# Redesigning an antibody Fv against a thioredoxin-like protein

The target is a thioredoxin-like fold domain-containing protein from Calditrichota: MSRKIKAILFTHPTCVGCGESIRRMQQWAEERDDLDFEVMSLAGASGHAQAARWHIHSVPTIIFDNNPRYHIMGIPSKTTFEQMMETVRAARTTGGE

The starting Fv, numbered sequentially along its heavy (H:) and light (L:) chains: VH: QVQLQQSRAELARPGASVKMSCKASGYISTSPKGQWVKQRPGQALEWIGYINPKDGQTKNNQKFKDKATLTADKSSSTAYMQLSSLTSDDSAVYYCARSKRNILYWGQGTTLTVSS VL: DIVLTQSPAILSVTPGDSVSLSCRASQSNDSQSHWYQQRSHESPRLLITYYFFLDSGIPSRFSGNGSGTDFTLNINSVETEDFGMYFCQQRESRPITFGGGTKLEIK

Folding the sequences together gives this model.
């Protein structure tokens, strides 16, 4: 549980909200040291394949810890982002007790 | 907003060494890599290398392996680049940049002029 | 290593013209590249992230498009402050490389 939480932001070239989602996630990742995030495009081969595996149907969508159960659809608010980070941290620790 | 303030322009003679600085202020990331880039007038940007302030590890472009030495001072949020054995080919603007997820935020540049 | 090839090297235009600048990657990088503007005597400034997404505060006359290995920066109705150099940059996870640049200059 000392590893950073991983977040994948899925985008598409025609996505209107993806630029803002990228800016927000970059800012929030910079303000903390427990988050590692990357961007995947549905127009790219690997992004397309991964989105298909996780049944991602809209962008922007963020998937946390490679688990599509933990996702945010649309441009994330700070409140929603922080609630998701808490949820993912809690899910990691309940497995240990 | 990250602000990167680079040291003043340098005038040096061939064979000398210079040490440039890049101080970060305002917004401070916990682990941003410090990038250094060379640009001669009217020419493309050349990546020199980076330093990871977390563990002090550096990576240099092979072209600059024996030319540039990268260091950092965590307590002052300052990165340094020393250029050695200067020649006229080293005359350029040198930028420091901070990268977050492959996106660069640039300092104002330090102009180095090497002349006899 | 991914090589970024920009064309043309120089583009001479009159304010009001619309232009397209090309960046071609030697292999697909899943749009993991960015566009920067560098005005005379200034440091580079981010314009577009991941080839398509305007950064905050960038005028809407700038846009990016493309697919595969071929990407384009468009400037609709060039303004006098747009003259300068334009670079594409590939993802940091490989050694940072830049395209050779396109100089946009007044005709």
């Amino acid at each position: 549980m000392s590893r950073k939480i991983k977040a994948i932001l899925f985008t598409h070239p025609t996505c209107v909200g993806c630029g803002e989602s990228i800016r927000r996630m970059q800012q929030w990742a910079e303000e903390r040291d427990d988050l590692d995030f990357e961007v995947m495009s549905l127009a790219g081969a690997s992004g397309h394949a991964q989105a298909a595996r996780w049944h991602i149907h809209s962008v922007p969508t963020i998937i946390f810890d490679n688990n599509p159960r933990y996702h945010i659809m649309g441009i994330p608010s700070k409140t929603t982002f922080e609630q998701m980070m808490e949820t993912v941290r809690a899910a990691r620790t309940t497995g240990g007790e | 907003q990250v602000q990167l303030q680079q040291s003043r322009a340098e005038l040096a003679r061939p064979g000398a060494s210079v040490k440039m600085s890049c101080k970060a202020s305002g917004y401070i990331s916990t682990s941003p890599k410090g990038q250094w880039v060379k640009q001669r007038p009217g020419q493309a940007l050349e990546w020199i290398g980076y330093i990871n302030p977390k563990d002090g590890q550096t990576k240099n472009n092979q072209k600059f392996k024996d030319k540039a030495t990268l260091t950092a001072d965590k307590s002052s949020s300052t990165a340094y680049m020393q250029l050695s054995s200067l020649t006229s080919d080293d005359s350029a603007v040198y930028y420091c940049a901070r990268s977050k997820r492959n996106i660069l935020y640039w300092g104002q540049g330090t102009t180095l002029t090497v002349s006899s | 290593d991914i090589v970024l090839t920009q064309s043309p090297a120089i583009l001479s235009v009159t304010p009001g013209d619309s232009v397209s600048l090309s960046c071609r990657a030697s292999q697909s990088n899943d749009s993991q590249s960015h566009w920067y503007q560098q005005r005379s005597h200034e440091s580079p400034r981010l314009l577009i992230t991941y080839y398509f997404f305007l950064d905050s505060g960038i005028p809407s006359r700038f846009s990016g498009n493309g697919s595969g290995t071929d990407f384009t920066l468009n400037i609709n109705s060039v303004e006098t402050e747009d003259f300068g150099m334009y670079f594409c940059q590939q993802r940091e996870s490989r050694p940072i490389t830049f395209g050779g640049g396109t100089k946009l200059e007044i005709k």

All structures and outcomes here are computed predictions rather than measurements, and real binding may differ.

## Step 1: H:I103

H:I103 rests against Q26 of the target, whose residues carry no prefix. Is I to T at position H:103 expected to keep, gain or lose binding?

Result: It is likely to lose binding. The variant has no reliable pose, though smaller, more polar threonine may cover Q26 less well.

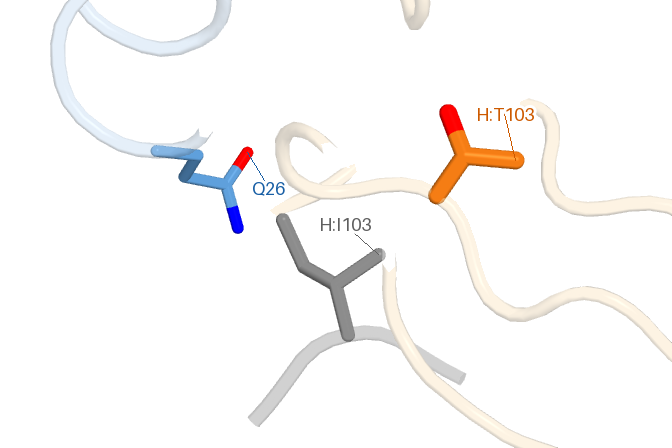
I to T at H:103 near Q26, laid onto the earlier pose, with the old side chain gray, the new one orange and target residues blue. Only one of the repeated predictions is pictured each time, with dashes for its possible hydrogen bonds; only those that persist from model to model count as bonds in the text.

## Step 2: H:S29, L:L54, L:S56

H:S29 grazes E30, the L:L54 backbone hydrogen-bonds to R23, and L:S56 lies against R23. Are S to N at H:29, L to N at L:54 and S to N at L:56 worth making?

Result: Probably not; binding is predicted to fall. The pose is too uncertain to show why.

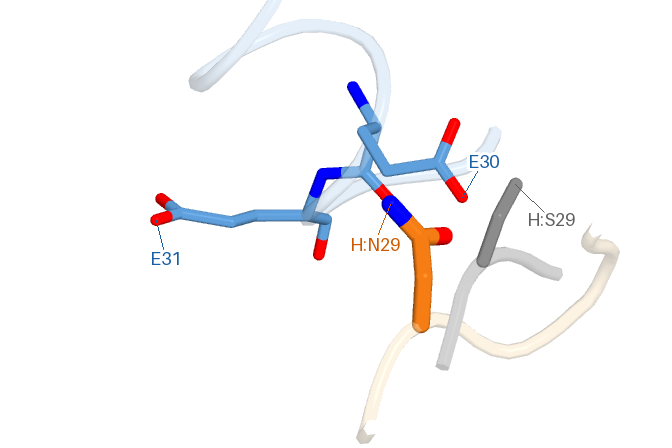
S to N at H:29 near E30 and E31, laid onto the earlier pose.

## Step 3: L:F52, L:F53

L:F52 touches P13, while L:F53 nestles among T11, C18, G19 and I22. Can F to R at L:52 with F to Y at L:53 be regarded as beneficial?

Result: No, the pair is predicted to be detrimental. The new contacts are unresolved, but added charge or polarity may suit this largely nonpolar patch poorly.

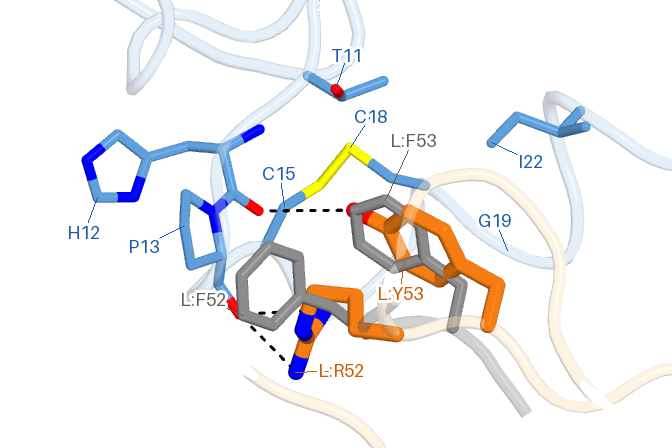
F to R at L:52 and F to Y at L:53, with P13, C18, G19 and I22.

## Step 4: H:Y105, L:Y50

H:Y105 brushes Q26, and L:Y50 covers I22 and V39. How should binding respond to Y to N at H:105 and Y to I at L:50?

Result: It is likely to weaken. No dependable pose emerges. Both changes remove a broad ring, so lost packing is a plausible cause.

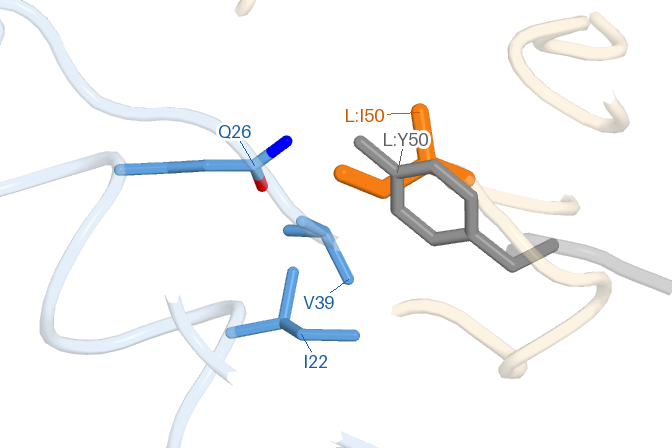
Y to I at L:50, with I22, Q26 and V39.

## Step 5: H:K100

H:K100 leans on E30. Is K to V at position H:100 worth it?

Result: Probably, yes. A gain in binding is predicted, and this becomes the current lead. Valine packs against Q26 and E30, and its backbone hydrogen-bonds to Q26. H:T30 also gains contacts from E30 to R32. The lysine makes no salt bridge here, so a compact, branched side chain may fit better at little cost.

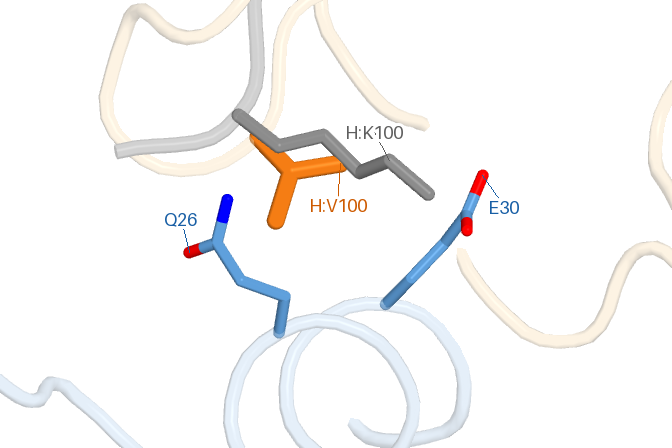
K to V at H:100, with Q26 and E30.

## Step 6: H:Y105, L:D30, L:F53

H:Y105 skims Q26, L:D30 hydrogen-bonds to S46, and L:F53 fills the patch around C18. Do Y to T at H:105, D to L at L:30 and F to Y at L:53 help?

Result: No, they are predicted to be highly detrimental. No clear pose explains this, although tyrosine at L:53 is a suspect shared with step 3.

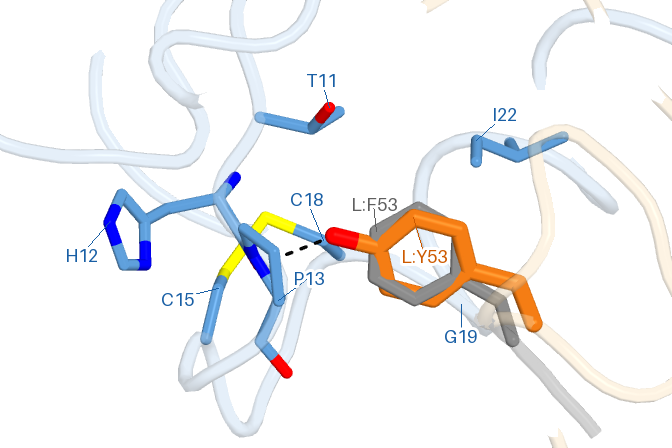
F to Y at L:53, with T11, H12, C18, G19 and I22.

## Step 7: H:T30, L:Q32, L:R91

H:T30 and L:Q32 hydrogen-bond to the backbones of E30 and V39 respectively, while L:R91 has no stable contact. What is expected from T to K at H:30, Q to L at L:32 and R to W at L:91?

Result: Binding is likely to drop. The pose is uncertain, but leucine cannot offer glutamine's side-chain hydrogen bond, which may contribute.

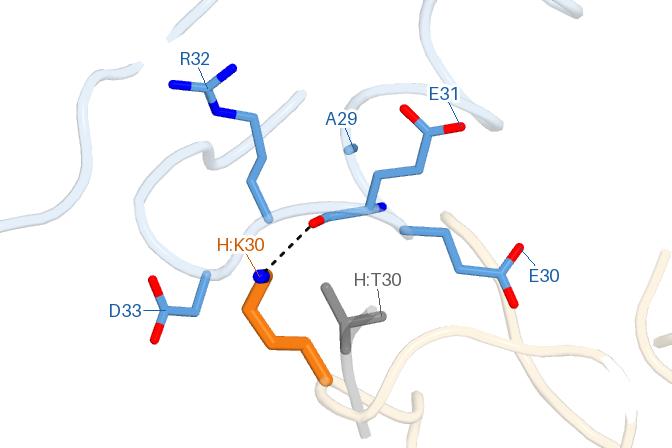
T to K at H:30, with A29 through D33.

## Step 8: H:R101, L:F52, L:S56

H:R101 forms a salt bridge with D36 and hydrogen-bonds to the F37 backbone. L:F52 touches P13, and L:S56 touches R23. Are R to Y at H:101, F to L at L:52 and S to L at L:56 worthwhile?

Result: Probably not; binding is predicted to fall sharply. The variant cannot be placed reliably. Removing the positive partner of D36 is one plausible cause.

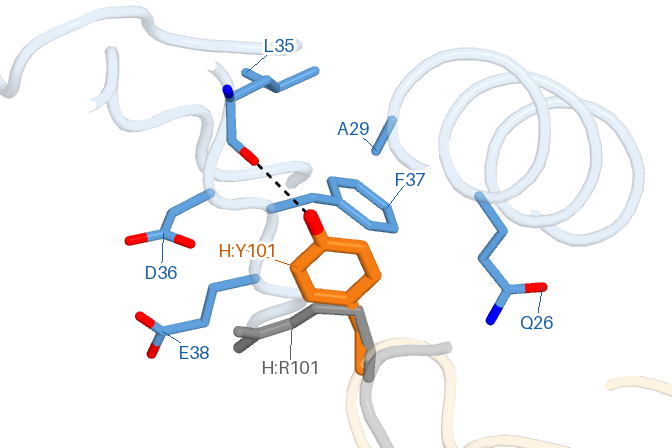
R to Y at H:101, with D36, F37 and E38.

## Step 9: H:R101, H:L104

H:R101 holds D36 and F37, whereas H:L104 has no lasting contact. Are R to K at H:101 and L to D at H:104 beneficial?

Result: No, a large loss is predicted, with no trustworthy pose. Lysine keeps the charge, but without arginine's forked tip it may not engage D36 and F37 at once.

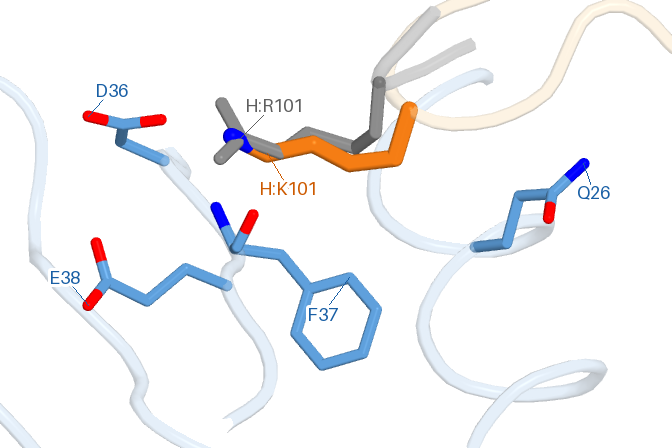
R to K at H:101, with Q26, D36, F37 and E38.

## Step 10: H:T30, H:K54, L:F52

H:T30 lies along E30 to R32, H:K54 just reaches D33, and L:F52 meets P13. Would T to K at H:30, K to L at H:54 and F to M at L:52 keep, gain or lose binding?

Result: They are likely to lose a great deal. The contacts are unresolved. As in step 7, lysine may be too long for threonine's place.

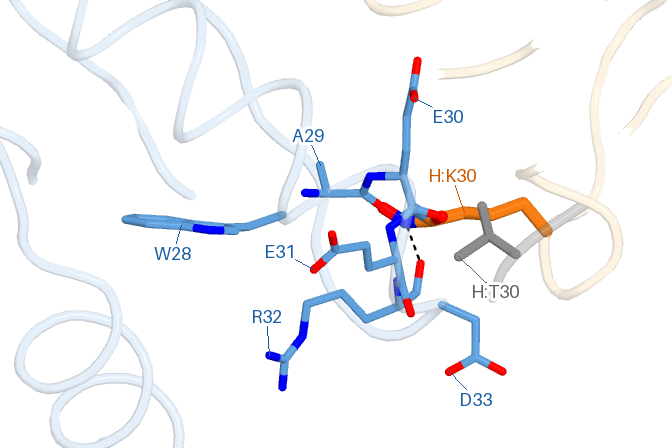
T to K at H:30, with W28 through D33.

## Step 11: H:P32, H:N102, L:L54

H:P32 grazes E30, H:N102 has no consistent partner, and the L:L54 backbone bonds to R23. Are P to F at H:32, N to F at H:102 and L to P at L:54 worth trying?

Result: Probably, yes. A large gain is predicted, and all three join the current lead. Neither phenylalanine touches the target steadily, and proline keeps the R23 bond. H:Y27, H:S29 and H:T30 gain hydrogen bonds to D33, A29 and K4 respectively, while some E30 and E31 contacts disappear. The benefit may come indirectly from reshaped loops, and no single change can claim it.

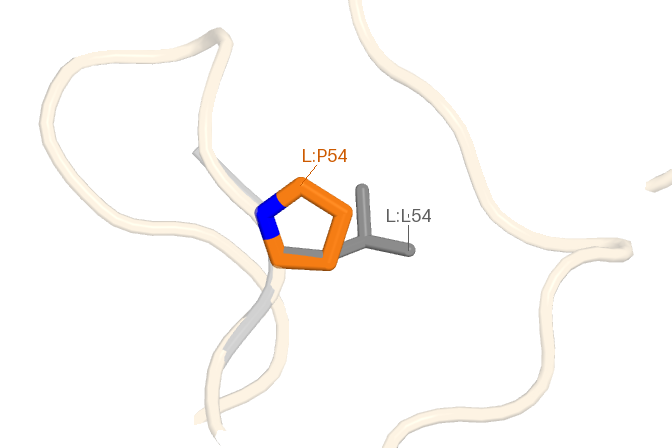
L to P at L:54, with no target residue near enough to draw.

## Step 12: H:S29, L:Y50

H:S29 now hydrogen-bonds to the backbones of A29, E30 and R32, and L:Y50 spans I22 and V39. Do S to H at H:29 and Y to L at L:50 improve engagement?

Result: No, they are predicted to harm it greatly. Histidine touches E31 and R32 without serine's bonds, and its neighbors lose bonds to D33 and K4. Leucine reaches only V39. One side chain seems too bulky and the other too short.

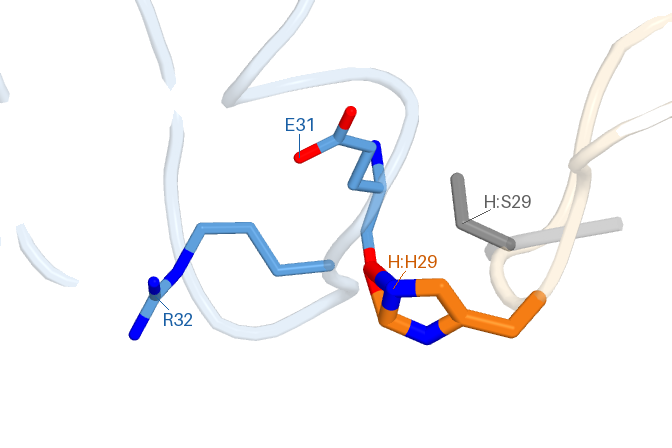
S to H at H:29 near E31 and R32, with the old binder laid onto the new pose.

## Step 13: H:R98, H:I103

H:R98 makes a salt bridge with E30, and H:I103 sits against Q26. Where should R to Y at H:98 and I to G at H:103 take binding?

Result: Likely far down. No firm pose is found, and either the lost charge or the lost packing could be responsible.

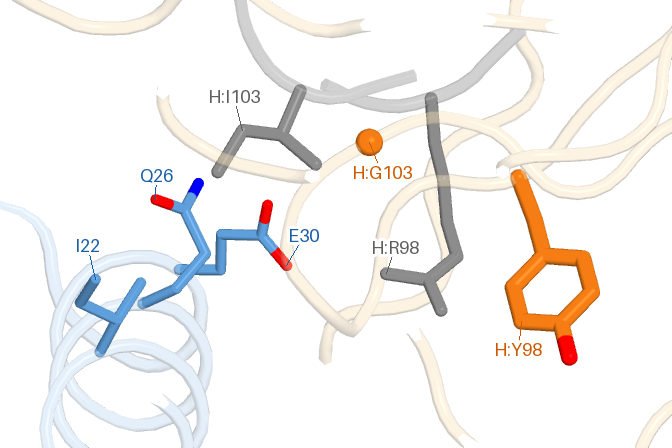
R to Y at H:98 and I to G at H:103, with I22, Q26 and E30.

## Step 14: H:Y27, H:S29, L:D55

H:Y27 touches E31 and bonds to D33, H:S29 bonds to the target backbone, and L:D55 brushes R23. Are Y to F at H:27, S to T at H:29 and D to N at L:55 worth it?

Result: Probably not; weaker binding is predicted. Phenylalanine only skims E30, threonine rests on E31, and asparagine still brushes R23. Hydrogen bonds lost at H:27, H:29 and H:30 apparently outweigh contacts gained by H:V100 and H:R101.

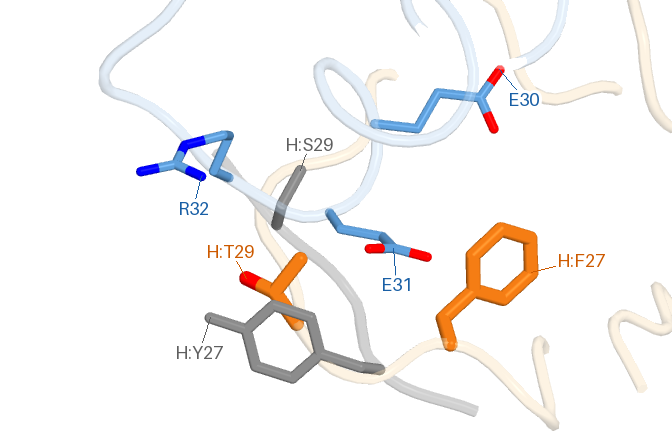
Y to F at H:27 and S to T at H:29 near E30, E31 and R32, with the old binder laid onto the new pose.

## Step 15: H:S99, H:L104

H:S99 lightly touches Q26, and H:L104 still lacks a steady partner. Can S to G at H:99 with L to D at H:104 be regarded as beneficial?

Result: Yes, a benefit is predicted, and both enter the current lead. Aspartate hydrogen-bonds to Q26, and glycine grazes Q26 and E30. The pose shifts, bringing H:K33 onto A29, E30 and R32 as H:Y27 and H:S29 give up contacts. Glycine's flexibility may allow this rearrangement. The same aspartate appears in step 9, so its company evidently matters.

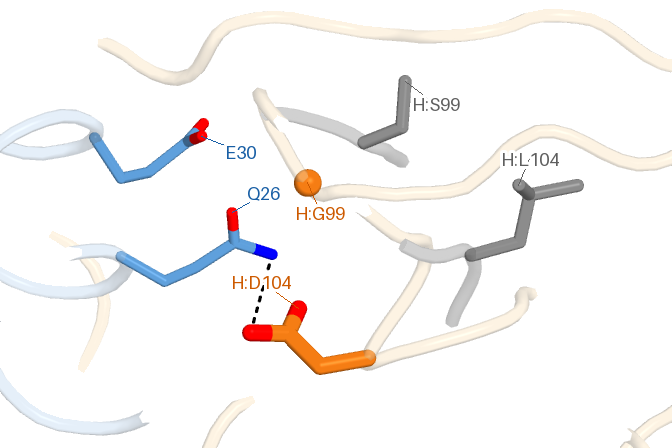
S to G at H:99 and L to D at H:104, with Q26 and E30.

## Step 16: H:R98, H:G99, L:F52

H:R98 now bonds to Q27 and lies against E30, H:G99 skims Q26 and E30, and L:F52 meets P13. Should R to Y at H:98, G to S at H:99 and F to Y at L:52 keep, gain or lose binding?

Result: They are likely to lose binding. The tyrosines still touch E30 and P13, but the Q27 bond goes and serine has no steady contact. H:K33 loses its recent contacts and nears the like-charged K4, which may add repulsion.

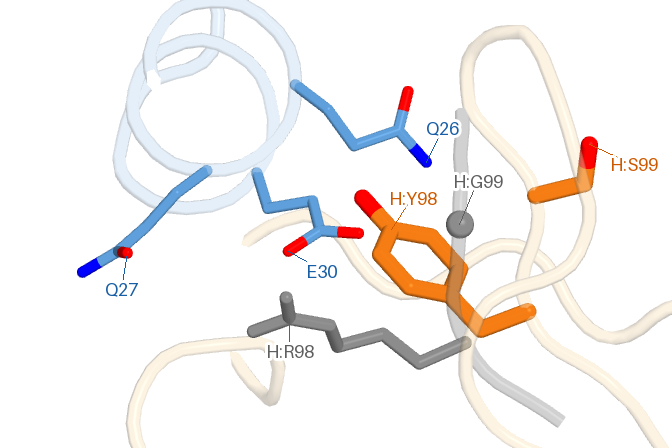
R to Y at H:98 and G to S at H:99, with Q26, Q27 and E30.

## What the predictions favor

The best design combines steps 5, 11 and 15, has a confidently modelled interface, and is predicted to bind far better than the start: VH: QVQLQQSRAELARPGASVKMSCKASGYISTSFKGQWVKQRPGQALEWIGYINPKDGQTKNNQKFKDKATLTADKSSSTAYMQLSSLTSDDSAVYYCARGVRFIDYWGQGTTLTVSS VL: DIVLTQSPAILSVTPGDSVSLSCRASQSNDSQSHWYQQRSHESPRLLITYYFFPDSGIPSRFSGNGSGTDFTLNINSVETEDFGMYFCQQRESRPITFGGGTKLEIK

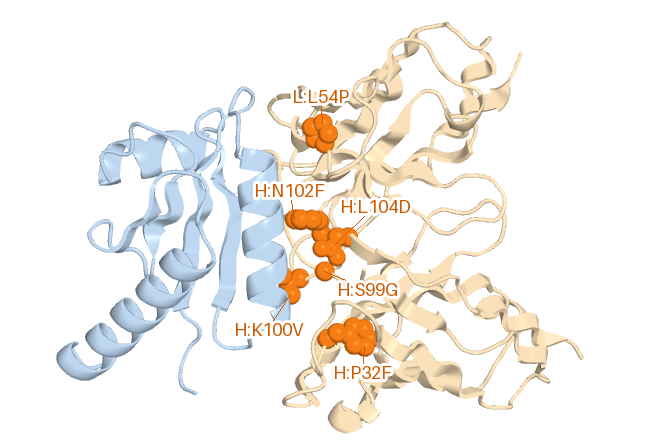
The whole final complex, with the target pale blue, the binder pale orange and side chains that differ from the start as orange spheres.

The predictions favor a heavy-chain loop wrapped around target Q26. Compact valine at H:100 is the only gain traced to a single change. Around it, they favor glycine at H:99, phenylalanine at H:102 (ultimately against I22 and Q26), isoleucine at H:103 and a hydrogen-bonding aspartate at H:104.

The target's acidic stretch suits positive side chains: arginine at H:101 for D36 and the F37 backbone, arginine at H:98 beside Q27 and E30, and lysines at H:33 and H:54 for D33. Its nonpolar surface around P13, C18, I22 and V39 suits the rings of L:Y50, L:F52 and L:F53. L:Q32 bonds to the V39 backbone, while L:P54, L:D55 and L:S56 hold R23.

The predictions discourage replacing either arginine, shrinking H:I103, enlarging H:S29 or H:T30, removing the light-chain rings, or adding hydroxyls to L:F52 and L:F53. Most of these warnings come from combined changes, so each position's share remains an inference.